The starting design is an 82-residue helical minibinder that rests its second and third helices against the target, a flavodoxin-like domain-containing protein from Bacillota. Every structure and outcome here is computed from models of the interface, not measured.

Target sequence: MKTLIVYGTKHGTTEKCSKLLKNKLSGEVVIINIKKENMPDITAFNNIIIGGSIYMGQIQKEVKNFSRENINVLKEKRVGVFICGLNEKDIEAQLNNAFPEELLTNAVAKECFGGECILKNMDFFERFIMKKVGKIDKDTSKISEENINKFIQLINDDYSSR

Starting binder: GIIERIKRAIKALEPYTDEDAQNRRKGAKKLLEETQEELEEARRRGDRRRIAEVRRDMRELLGLIRGYLRYIRRKAAAEGLQ

Folding the sequences together gives this model.
Amino acid sequence: MKTLIVYGTKHGTTEKCSKLLKNKLSGEVVIINIKKENMPDITAFNNIIIGGSIYMGQIQKEVKNFSRENINVLKEKRVGVFICGLNEKDIEAQLNNAFPEELLTNAVAKECFGGECILKNMDFFERFIMKKVGKIDKDTSKISEENINKFIQLINDDYSSR
Amino acid sequence: GIIERIKRAIKALEPYTDEDAQNRRKGAKKLLEETQEELEEARRRGDRRRIAEVRRDMRELLGLIRGYLRYIRRKAAAEGLQ
């Protein structure tokens, strides 16, 4: 069984989460940074995981476009979706805004993995907004291993029957 | 006043299709809404120190948006974008 993880990342947290998934998922796993790497033939994979980070309610455009442009293939695959972010409110609404409804309805796993704020990766504008709106004035890491493990278990369920 | 200047600066980001520019526009808009609410609450309480803090934040926000506008305009010109 082969799994493809397609992710978009701005500051590295979603990449970190994708690598954690790869280390714990069963079978062969290929990770693709959608903004930097060429997409393989996605029809060659049994499981497809799509993830991105949420900034001001929006997932990366490239991730959103990938989901829409490949929906006919994706709806025939075993799909998991995830988001990364520090906004813990209205997670269902964030997922609904990030991914097409068809994909969410058929997904075997959908989850928020939490997020990080690494101030040195931000300019003054970003840091000011984060400080005043998010109330974050120092490096913060709130990645949820519990949610990641739950997501992995849902994806791996087919493999457990082997 | 300062609020109108911030609103104009935020609107000036609207034509740029760059995802980063639009994310910053939305973040600045959210911050303006929150600082307006904070200002109204501080005025109701007569909290002069808080009023001054909020107004300083508004001035800093305006400066940051204007600085980013200069950057994104230069970037768009260099890339042939309008």
């Amino acid at each position: 069984m082969k799994t493809l993880i397609v992710y978009g990342t701005k500051h590295g947290t979603t990449e970190k989460c994708s690598k954690l998934l790869k280390n714990k998922l069963s079978g062969e796993v290929v990770i693709i940074n959608i903004k930097k790497e060429n997409m393989p033939d996605i029809t060659a994979f049994n499981n497809i995981i799509i993830g991105g980070s949420i900034y001001m309610g929006q997932i990366q455009k490239e991730v959103k476009n990938f989901s829409r442009e490949n929906i006919n293939v994706l709806k025939e695959k075993r799909v998991g979706v995830f988001i990364c972010g520090l906004n813990e409110k209205d997670i269902e609404a964030q997922l609904n805004n990030a991914f097409p409804e068809e994909l969410l309805t058929n997904a075997v796993a959908k989850e928020c993995f939490g997020g990080e704020c690494i101030l040195k990766n931000m300019d003054f504008f970003e840091r000011f907004i984060m400080k005043k709106v998010g109330k974050i004035d120092k490096d913060t890491s709130k990645i949820s291993e519990e949610n990641i493990n739950k997501f992995i278990q849902l994806i791996n369920d087919d493999y457990s029957s082997r | 006043g300062i609020i109108e200047r911030i609103k104009r600066a935020i609107k000036a980001l609207e034509p740029y299709t760059d995802e980063d520019a639009q994310n910053r526009r939305k973040g600045a808009k959210k911050l303006l809404e929150e600082t307006q609410e904070e200002l109204e609450e501080a005025r109701r309480r007569g909290d002069r120190r808080r009023i001054a803090e909020v107004r300083r934040d508004m001035r800093e926000l305006l400066g940051l948006i204007r600085g980013y506008l200069r950057y994104i305009r230069r970037k768009a010109a260099a890339e042939g974008l309008q």

Binder Ala28, Leu31, Leu64, Ile65 and Tyr68 cover a largely hydrophobic target helix bearing Phe124, Phe125, Phe128, Ile129 and Val133. Salt bridges flank this patch: binder Asp20 with target Lys10, binder Arg24 with target Asp123 and Glu126, and binder Asp57 with target Lys132. Each mutant is built on, and compared with, the best design so far, called the reference.

## Mutant 1: p.Lys30Glu

The swap p.Lys30Glu is predicted to be deleterious, so the starting design remains the reference. Lys30, on binder helix 2, lies against target Val133, whereas the glutamate mutant has no reliable docked position. Lysine's long hydrocarbon stem probably suits that valine better than a shorter acidic side chain does.

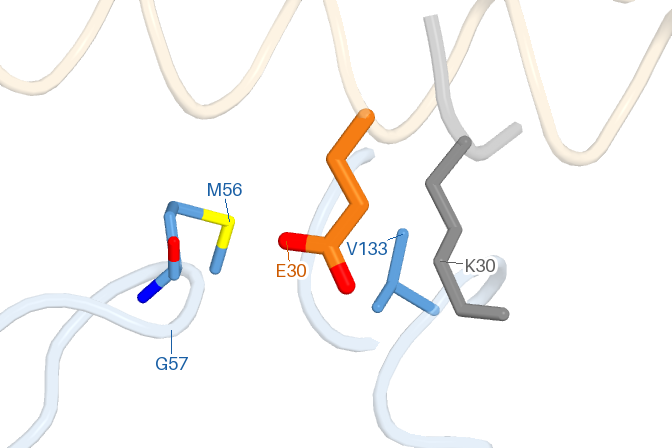
The p.Lys30Glu swap, with the old side chain in gray, the new one in orange, and target Met56, Gly57 and Val133 in blue. These views use one predicted model apiece and draw its polar contacts as dashes; the description keeps to bonds found in a majority of the models.

## Mutant 2: p.Glu34Phe

With p.Glu34Phe, the modelled interface deteriorates sharply, and the swap is dropped. Glu34, a turn further along helix 2, only grazes target Lys132 and Val133. With phenylalanine there, the binder cannot be placed with confidence. A bulky nonpolar ring may be a poor match for this charged edge of the site.

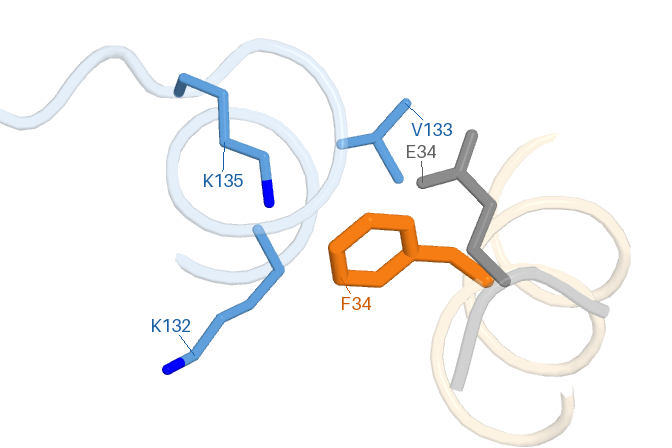
The p.Glu34Phe mutant laid onto the reference pose, beside target Lys132, Val133 and Lys135.

## Mutant 3: p.Glu19Gln

The modelled interface improves with p.Glu19Gln, and this mutant becomes the reference. Glu19, on helix 2, rests on target Gln60 and hydrogen-bonds to the backbone of target Lys61, but its charge sits near target Glu62. Glutamine keeps the useful contacts, packs against target Lys61 and adds a hydrogen bond to the backbone of target Ile59.

The likely explanation is that an amide of nearly the same shape removes the repulsion and can donate hydrogen bonds as well as accept them. The gain comes even though binder Arg24 now lies near the similarly charged target Lys10.

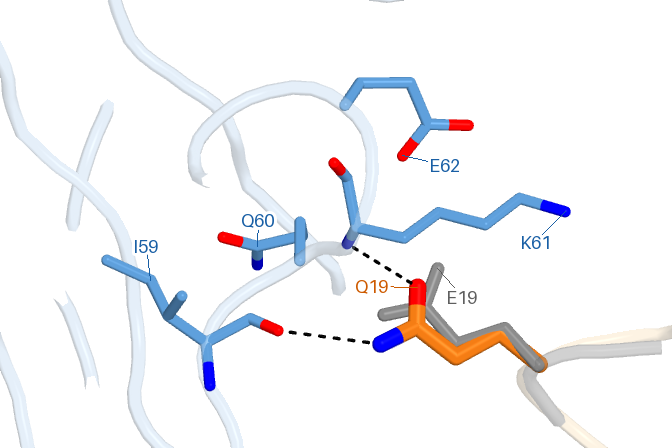
The p.Glu19Gln swap with target Ile59, Gln60, Lys61 and Glu62.

## Mutant 4: p.Glu34Val

On the Gln19 background, p.Glu34Val is predicted to be strongly deleterious and is not kept. Glutamate's light touch on target Lys132 and Val133 gives way to an uncertain binding mode. Since valine is much smaller than phenylalanine, lost polarity seems a better common explanation than bulk, though valine is also a poor helix former.

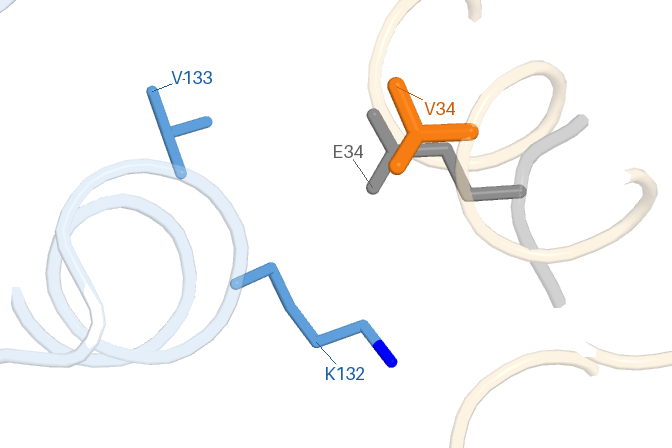
The p.Glu34Val swap next to target Lys132 and Val133.

## Mutant 5: p.Glu38Tyr

Introducing p.Glu38Tyr makes the modelled interface deteriorate badly, so Glu38 stays. This helix 2 residue has no consistent partner on the target, yet the tyrosine mutant yields no trustworthy complex. Direct contacts do not explain this, although longer-range attraction to the target's lysines could matter.

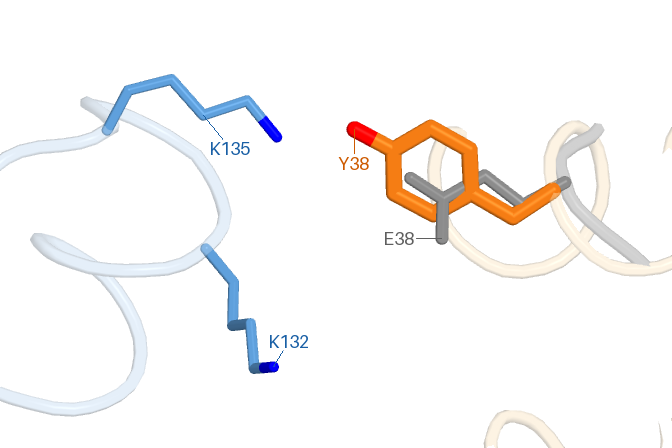
The p.Glu38Tyr mutant superimposed on the reference pose, with target Lys132 and Lys135.

## Mutant 6: p.Ala28Phe

The swap p.Ala28Phe is predicted to be highly deleterious and is discarded. Ala28, on helix 2, sets its methyl group against target Phe125, and with a ring in its place no convincing docking emerges. The small side chain presumably leaves room that the target's own ring needs.

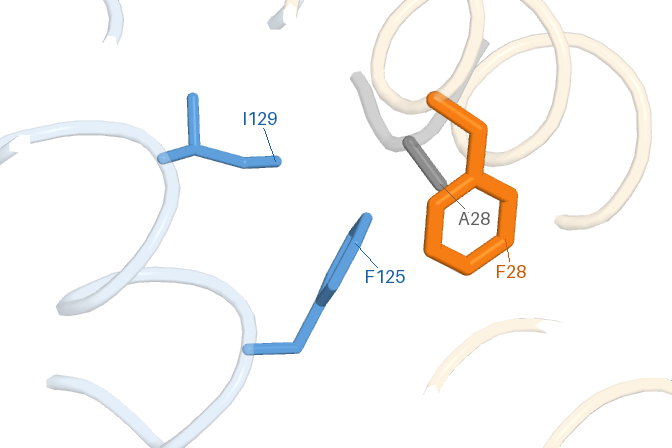
The p.Ala28Phe swap with target Phe125 and Ile129.

## Mutant 7: p.Lys26Val

The swap p.Lys26Val is predicted to be beneficial, and the reference now carries Gln19 and Val26. Lys26, on helix 2, only brushes target Met56 and Gln58, while valine settles against that methionine. A compact hydrophobic group plausibly suits this nonpolar loop residue better than a flexible, charged one.

Elsewhere, binder Asp57 gains packing against target Lys132. Binder Gln19 gives up its hydrogen bond to target Ile59 and its packing on target Lys61, so the benefit is a net effect.

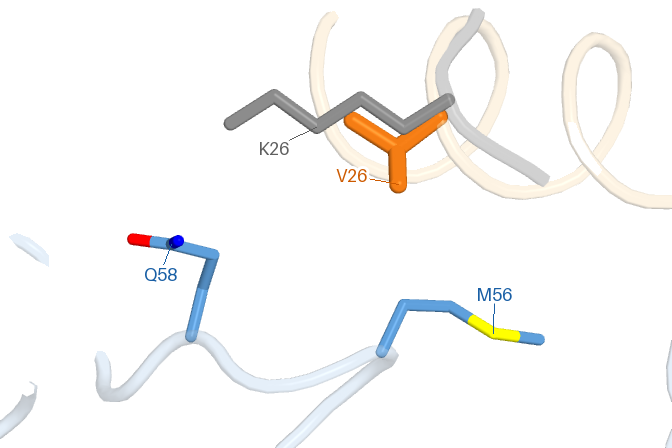
The p.Lys26Val swap beside target Met56 and Gln58.

## Mutant 8: p.Leu64Phe

The modelled interface is essentially unchanged by p.Leu64Phe, and the reference stands. In that reference, Leu64 on helix 3 touches target Phe125 and Phe128. Phenylalanine also reaches target Phe124, but binder Asp57 loses contact with target Phe128. Leucine may already cover this aromatic cluster well enough.

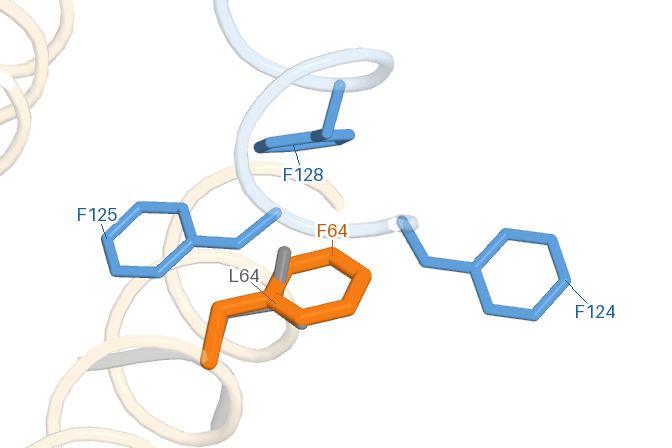
The p.Leu64Phe swap among target Phe124, Phe125 and Phe128.

## Mutant 9: p.Ile65Val

Trimming a helix 3 side chain with p.Ile65Val is predicted to be neutral, so Ile65 is retained. Both residues lean on target Phe125, which suggests that isoleucine's extra carbon is dispensable. Binder Arg24 is no longer close to target Lys10, with no evident benefit.

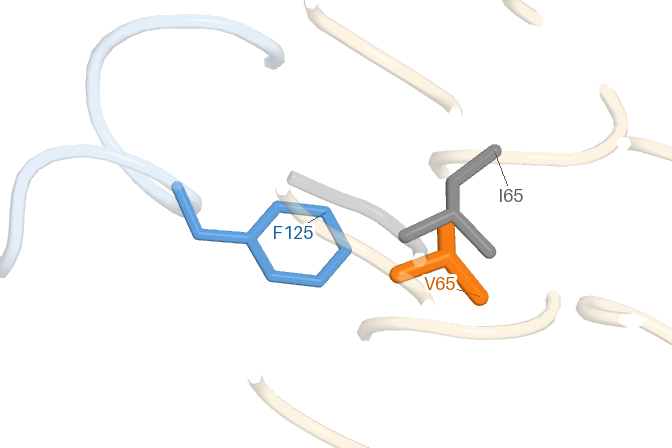
The p.Ile65Val swap against target Phe125.

## Mutant 10: p.Asn23Val

With p.Asn23Val, the modelled interface holds about level, and the swap is not adopted. Asn23, on helix 2, contacts target Tyr55, and valine adds target Met56. Binder Gln19 also gains hydrogen bonds to the target backbone at Ser53 and Gln58. However, binder Leu31 loses target Ile129, and binder Asp57 stops packing against target Phe128 and Lys132. Gains on the target's loop appear to be offset along its helix.

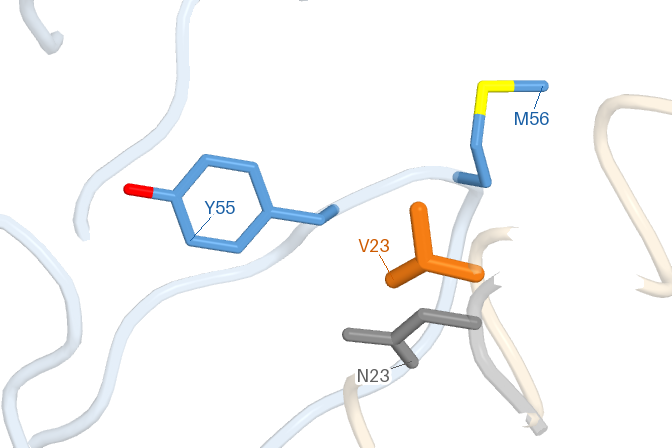
The p.Asn23Val swap with target Tyr55 and Met56.

## Mutant 11: p.Asn23Phe

A larger residue at the same site, p.Asn23Phe, is also predicted to be neutral, leaving Asn23 in place. The ring extends beyond target Tyr55 to target Met56, Glu126, Ile129 and Met130. Binder Gln19 picks up contacts with target Ser53, Tyr55 and Gln58, while binder Leu31 again parts from target Ile129. The contacts do not show why this broader footprint brings no gain.

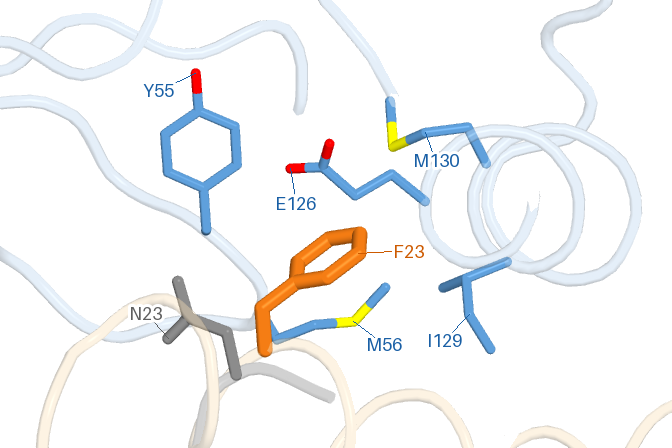
The p.Asn23Phe swap with target Tyr55, Met56, Glu126, Ile129 and Met130.

## Mutant 12: p.Ala28Val

The modelled interface deteriorates with p.Ala28Val, so alanine stays. In the current reference, Ala28 only skims target Ile129. Valine does reach target Phe125, and binder Gln19 and Arg24 gain contacts, but binder Val26, Lys30 and Asp57 come away from target Met56, Val133 and Phe128, respectively. Taken with the phenylalanine result, this suggests that extra bulk here disturbs how the binder seats.

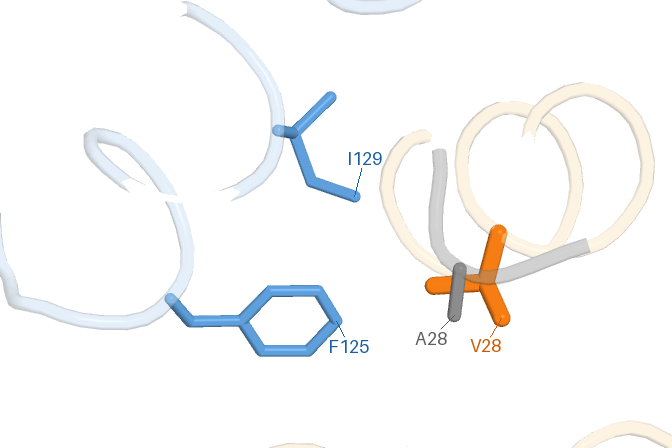
The p.Ala28Val swap near target Phe125 and Ile129.

## Mutant 13: p.Glu60Met

The prediction for p.Glu60Met is neutral, and the reference is unchanged. Glu60, on helix 3, already lies along target Phe128, and methionine extends the contact to target Phe124. This position may need only a hydrocarbon stem beside the ring, which either residue supplies.

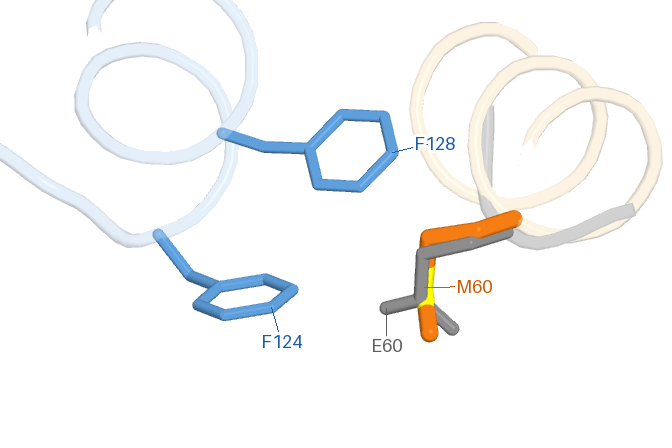
The p.Glu60Met swap alongside target Phe124 and Phe128.

## Mutant 14: p.Glu34Gln

The swap p.Glu34Gln leaves the modelled interface about as good as before and is not carried forward. In place of glutamate's glancing contact with target Lys132 and Val133, glutamine hydrogen-bonds to the backbone of that lysine. Set against phenylalanine and valine, this implies that binder position 34 needs a flexible polar side chain more than a negative charge.

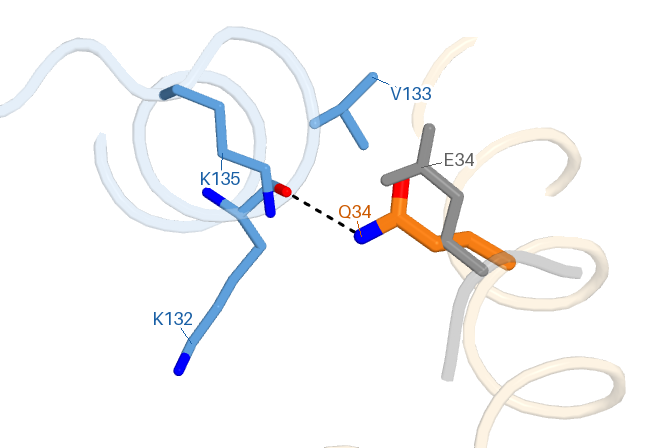
The p.Glu34Gln swap with target Lys132, Val133 and Lys135.

## Mutant 15: p.Gly67Gln

On helix 3, p.Gly67Gln is predicted to be neutral, and the reference keeps its glycine. Neither residue makes a lasting contact with the target. Glutamine generally favors a helix more than glycine does, but any such stabilization does not register at the interface.

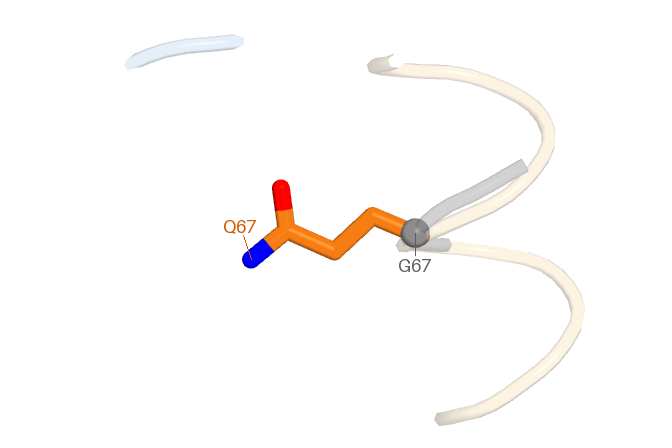
The p.Gly67Gln swap, with no target residue near enough to be drawn.

## Mutant 16: p.Arg24Glu

Reversing a charge with p.Arg24Glu makes the modelled interface deteriorate severely, and the swap is rejected. Arg24, on helix 2, forms salt bridges with target Asp123 and Glu126 and packs against target Phe125 and Glu126. The mutant has no dependable bound arrangement. Glutamate would face those acidic residues with a like charge, which probably outweighs any relief near target Lys10.

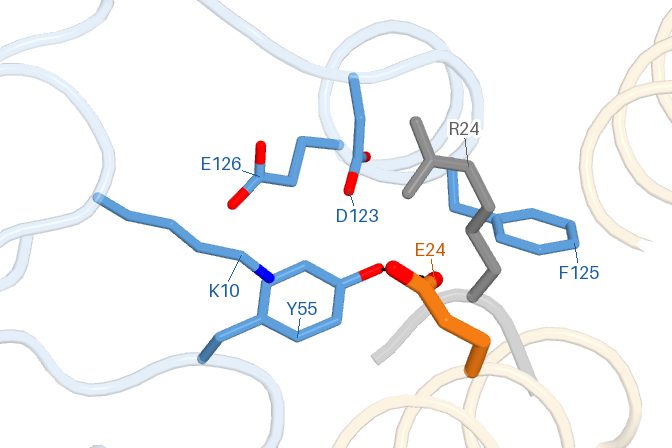
The p.Arg24Glu swap with target Lys10, Tyr55, Asp123, Phe125 and Glu126.

## Mutant 17: p.Ile65Asp

The swap p.Ile65Asp is predicted to be very deleterious, so isoleucine remains. Ile65 contacts target Phe125, and with aspartate the binder's placement becomes uncertain. Because valine is tolerated, the likely problem is the cost of burying a charge against an aromatic ring.

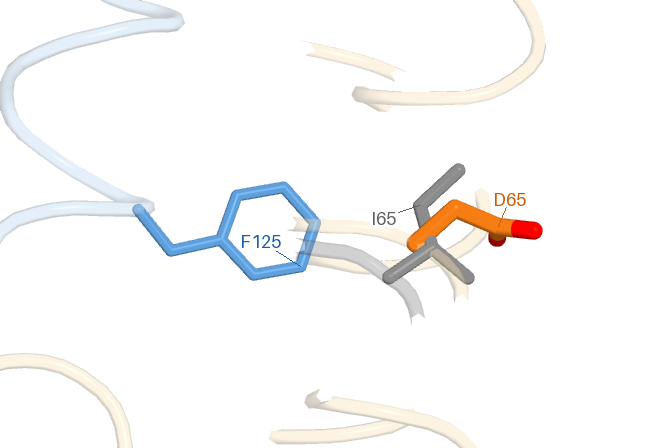
The p.Ile65Asp mutant overlaid on the reference pose, with target Phe125.

## Mutant 18: p.Leu31Gly

With p.Leu31Gly, the modelled interface improves greatly, making this mutant the reference. Leu31, on helix 2, presses against target Phe128, Ile129, Lys132 and Val133, whereas glycine only just reaches the latter two. Binder Ala28 regains target Phe125, and binder Gln19 recovers its hydrogen bond to target Ile59 and its packing on target Lys61. Binder Asn23 loses target Tyr55.

Removing a well-packed leucine usually costs something, and the local contacts alone do not explain the gain. One possibility is that leucine acts as a wedge, and its removal lets the surrounding surfaces fit more closely.

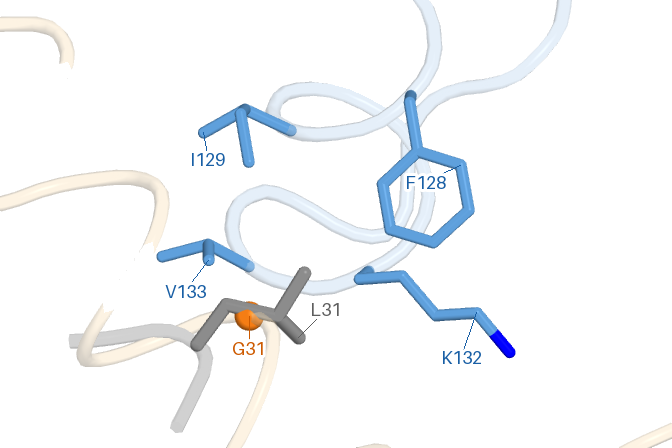
The p.Leu31Gly swap facing target Phe128, Ile129, Lys132 and Val133.

## The resulting design

The best design of the series is p.Glu19Gln/p.Lys26Val/p.Leu31Gly, whose interface is confidently modelled and predicted to be far better than that of the start.

Its sequence: GIIERIKRAIKALEPYTDQDAQNRRVGAKKGLEETQEELEEARRRGDRRRIAEVRRDMRELLGLIRGYLRYIRRKAAAEGLQ

In this model, binder Glu34 and Glu38 form salt bridges with target Lys135 and Lys132, respectively, and binder Leu61 joins the packing around target Phe128. Some like charges remain close: binder Asp20, Arg24 and Arg50 lie near target Glu126, Lys10 and Lys132, in that order.

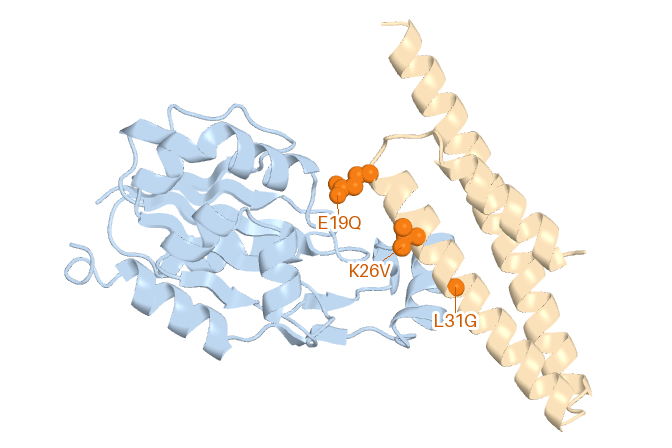
The whole final complex, with the target in pale blue, the binder in pale orange, and the p.Glu19Gln/p.Lys26Val/p.Leu31Gly sites as orange spheres.

## What this target wants

The predictions favor a hydrophobic face on binder helix 3, formed by Leu61, Leu64, Ile65 and Tyr68, over target Phe124, Phe125 and Phe128. Beside it, helix 2 does best with very small residues, Ala28 and Gly31. Toward the target's loop, the models prefer a neutral amide at binder position 19 for backbone hydrogen bonds, and a compact hydrophobic residue at 26 against target Met56.

Around this core, they favor binder Arg24 facing target Asp123 and Glu126, lysine at binder position 30, glutamate or glutamine at 34, and glutamate at 38. Binder Asp20 and Asp57 also form salt bridges, though no swap tests them.

The binder changes to avoid, as modelled, are acidic residues at 24, 30 or 65, added bulk at 28, hydrophobic residues at 34 and tyrosine at 38. Extra hydrophobic contact at 23, 60 or 64 is tolerated but brings no predicted benefit.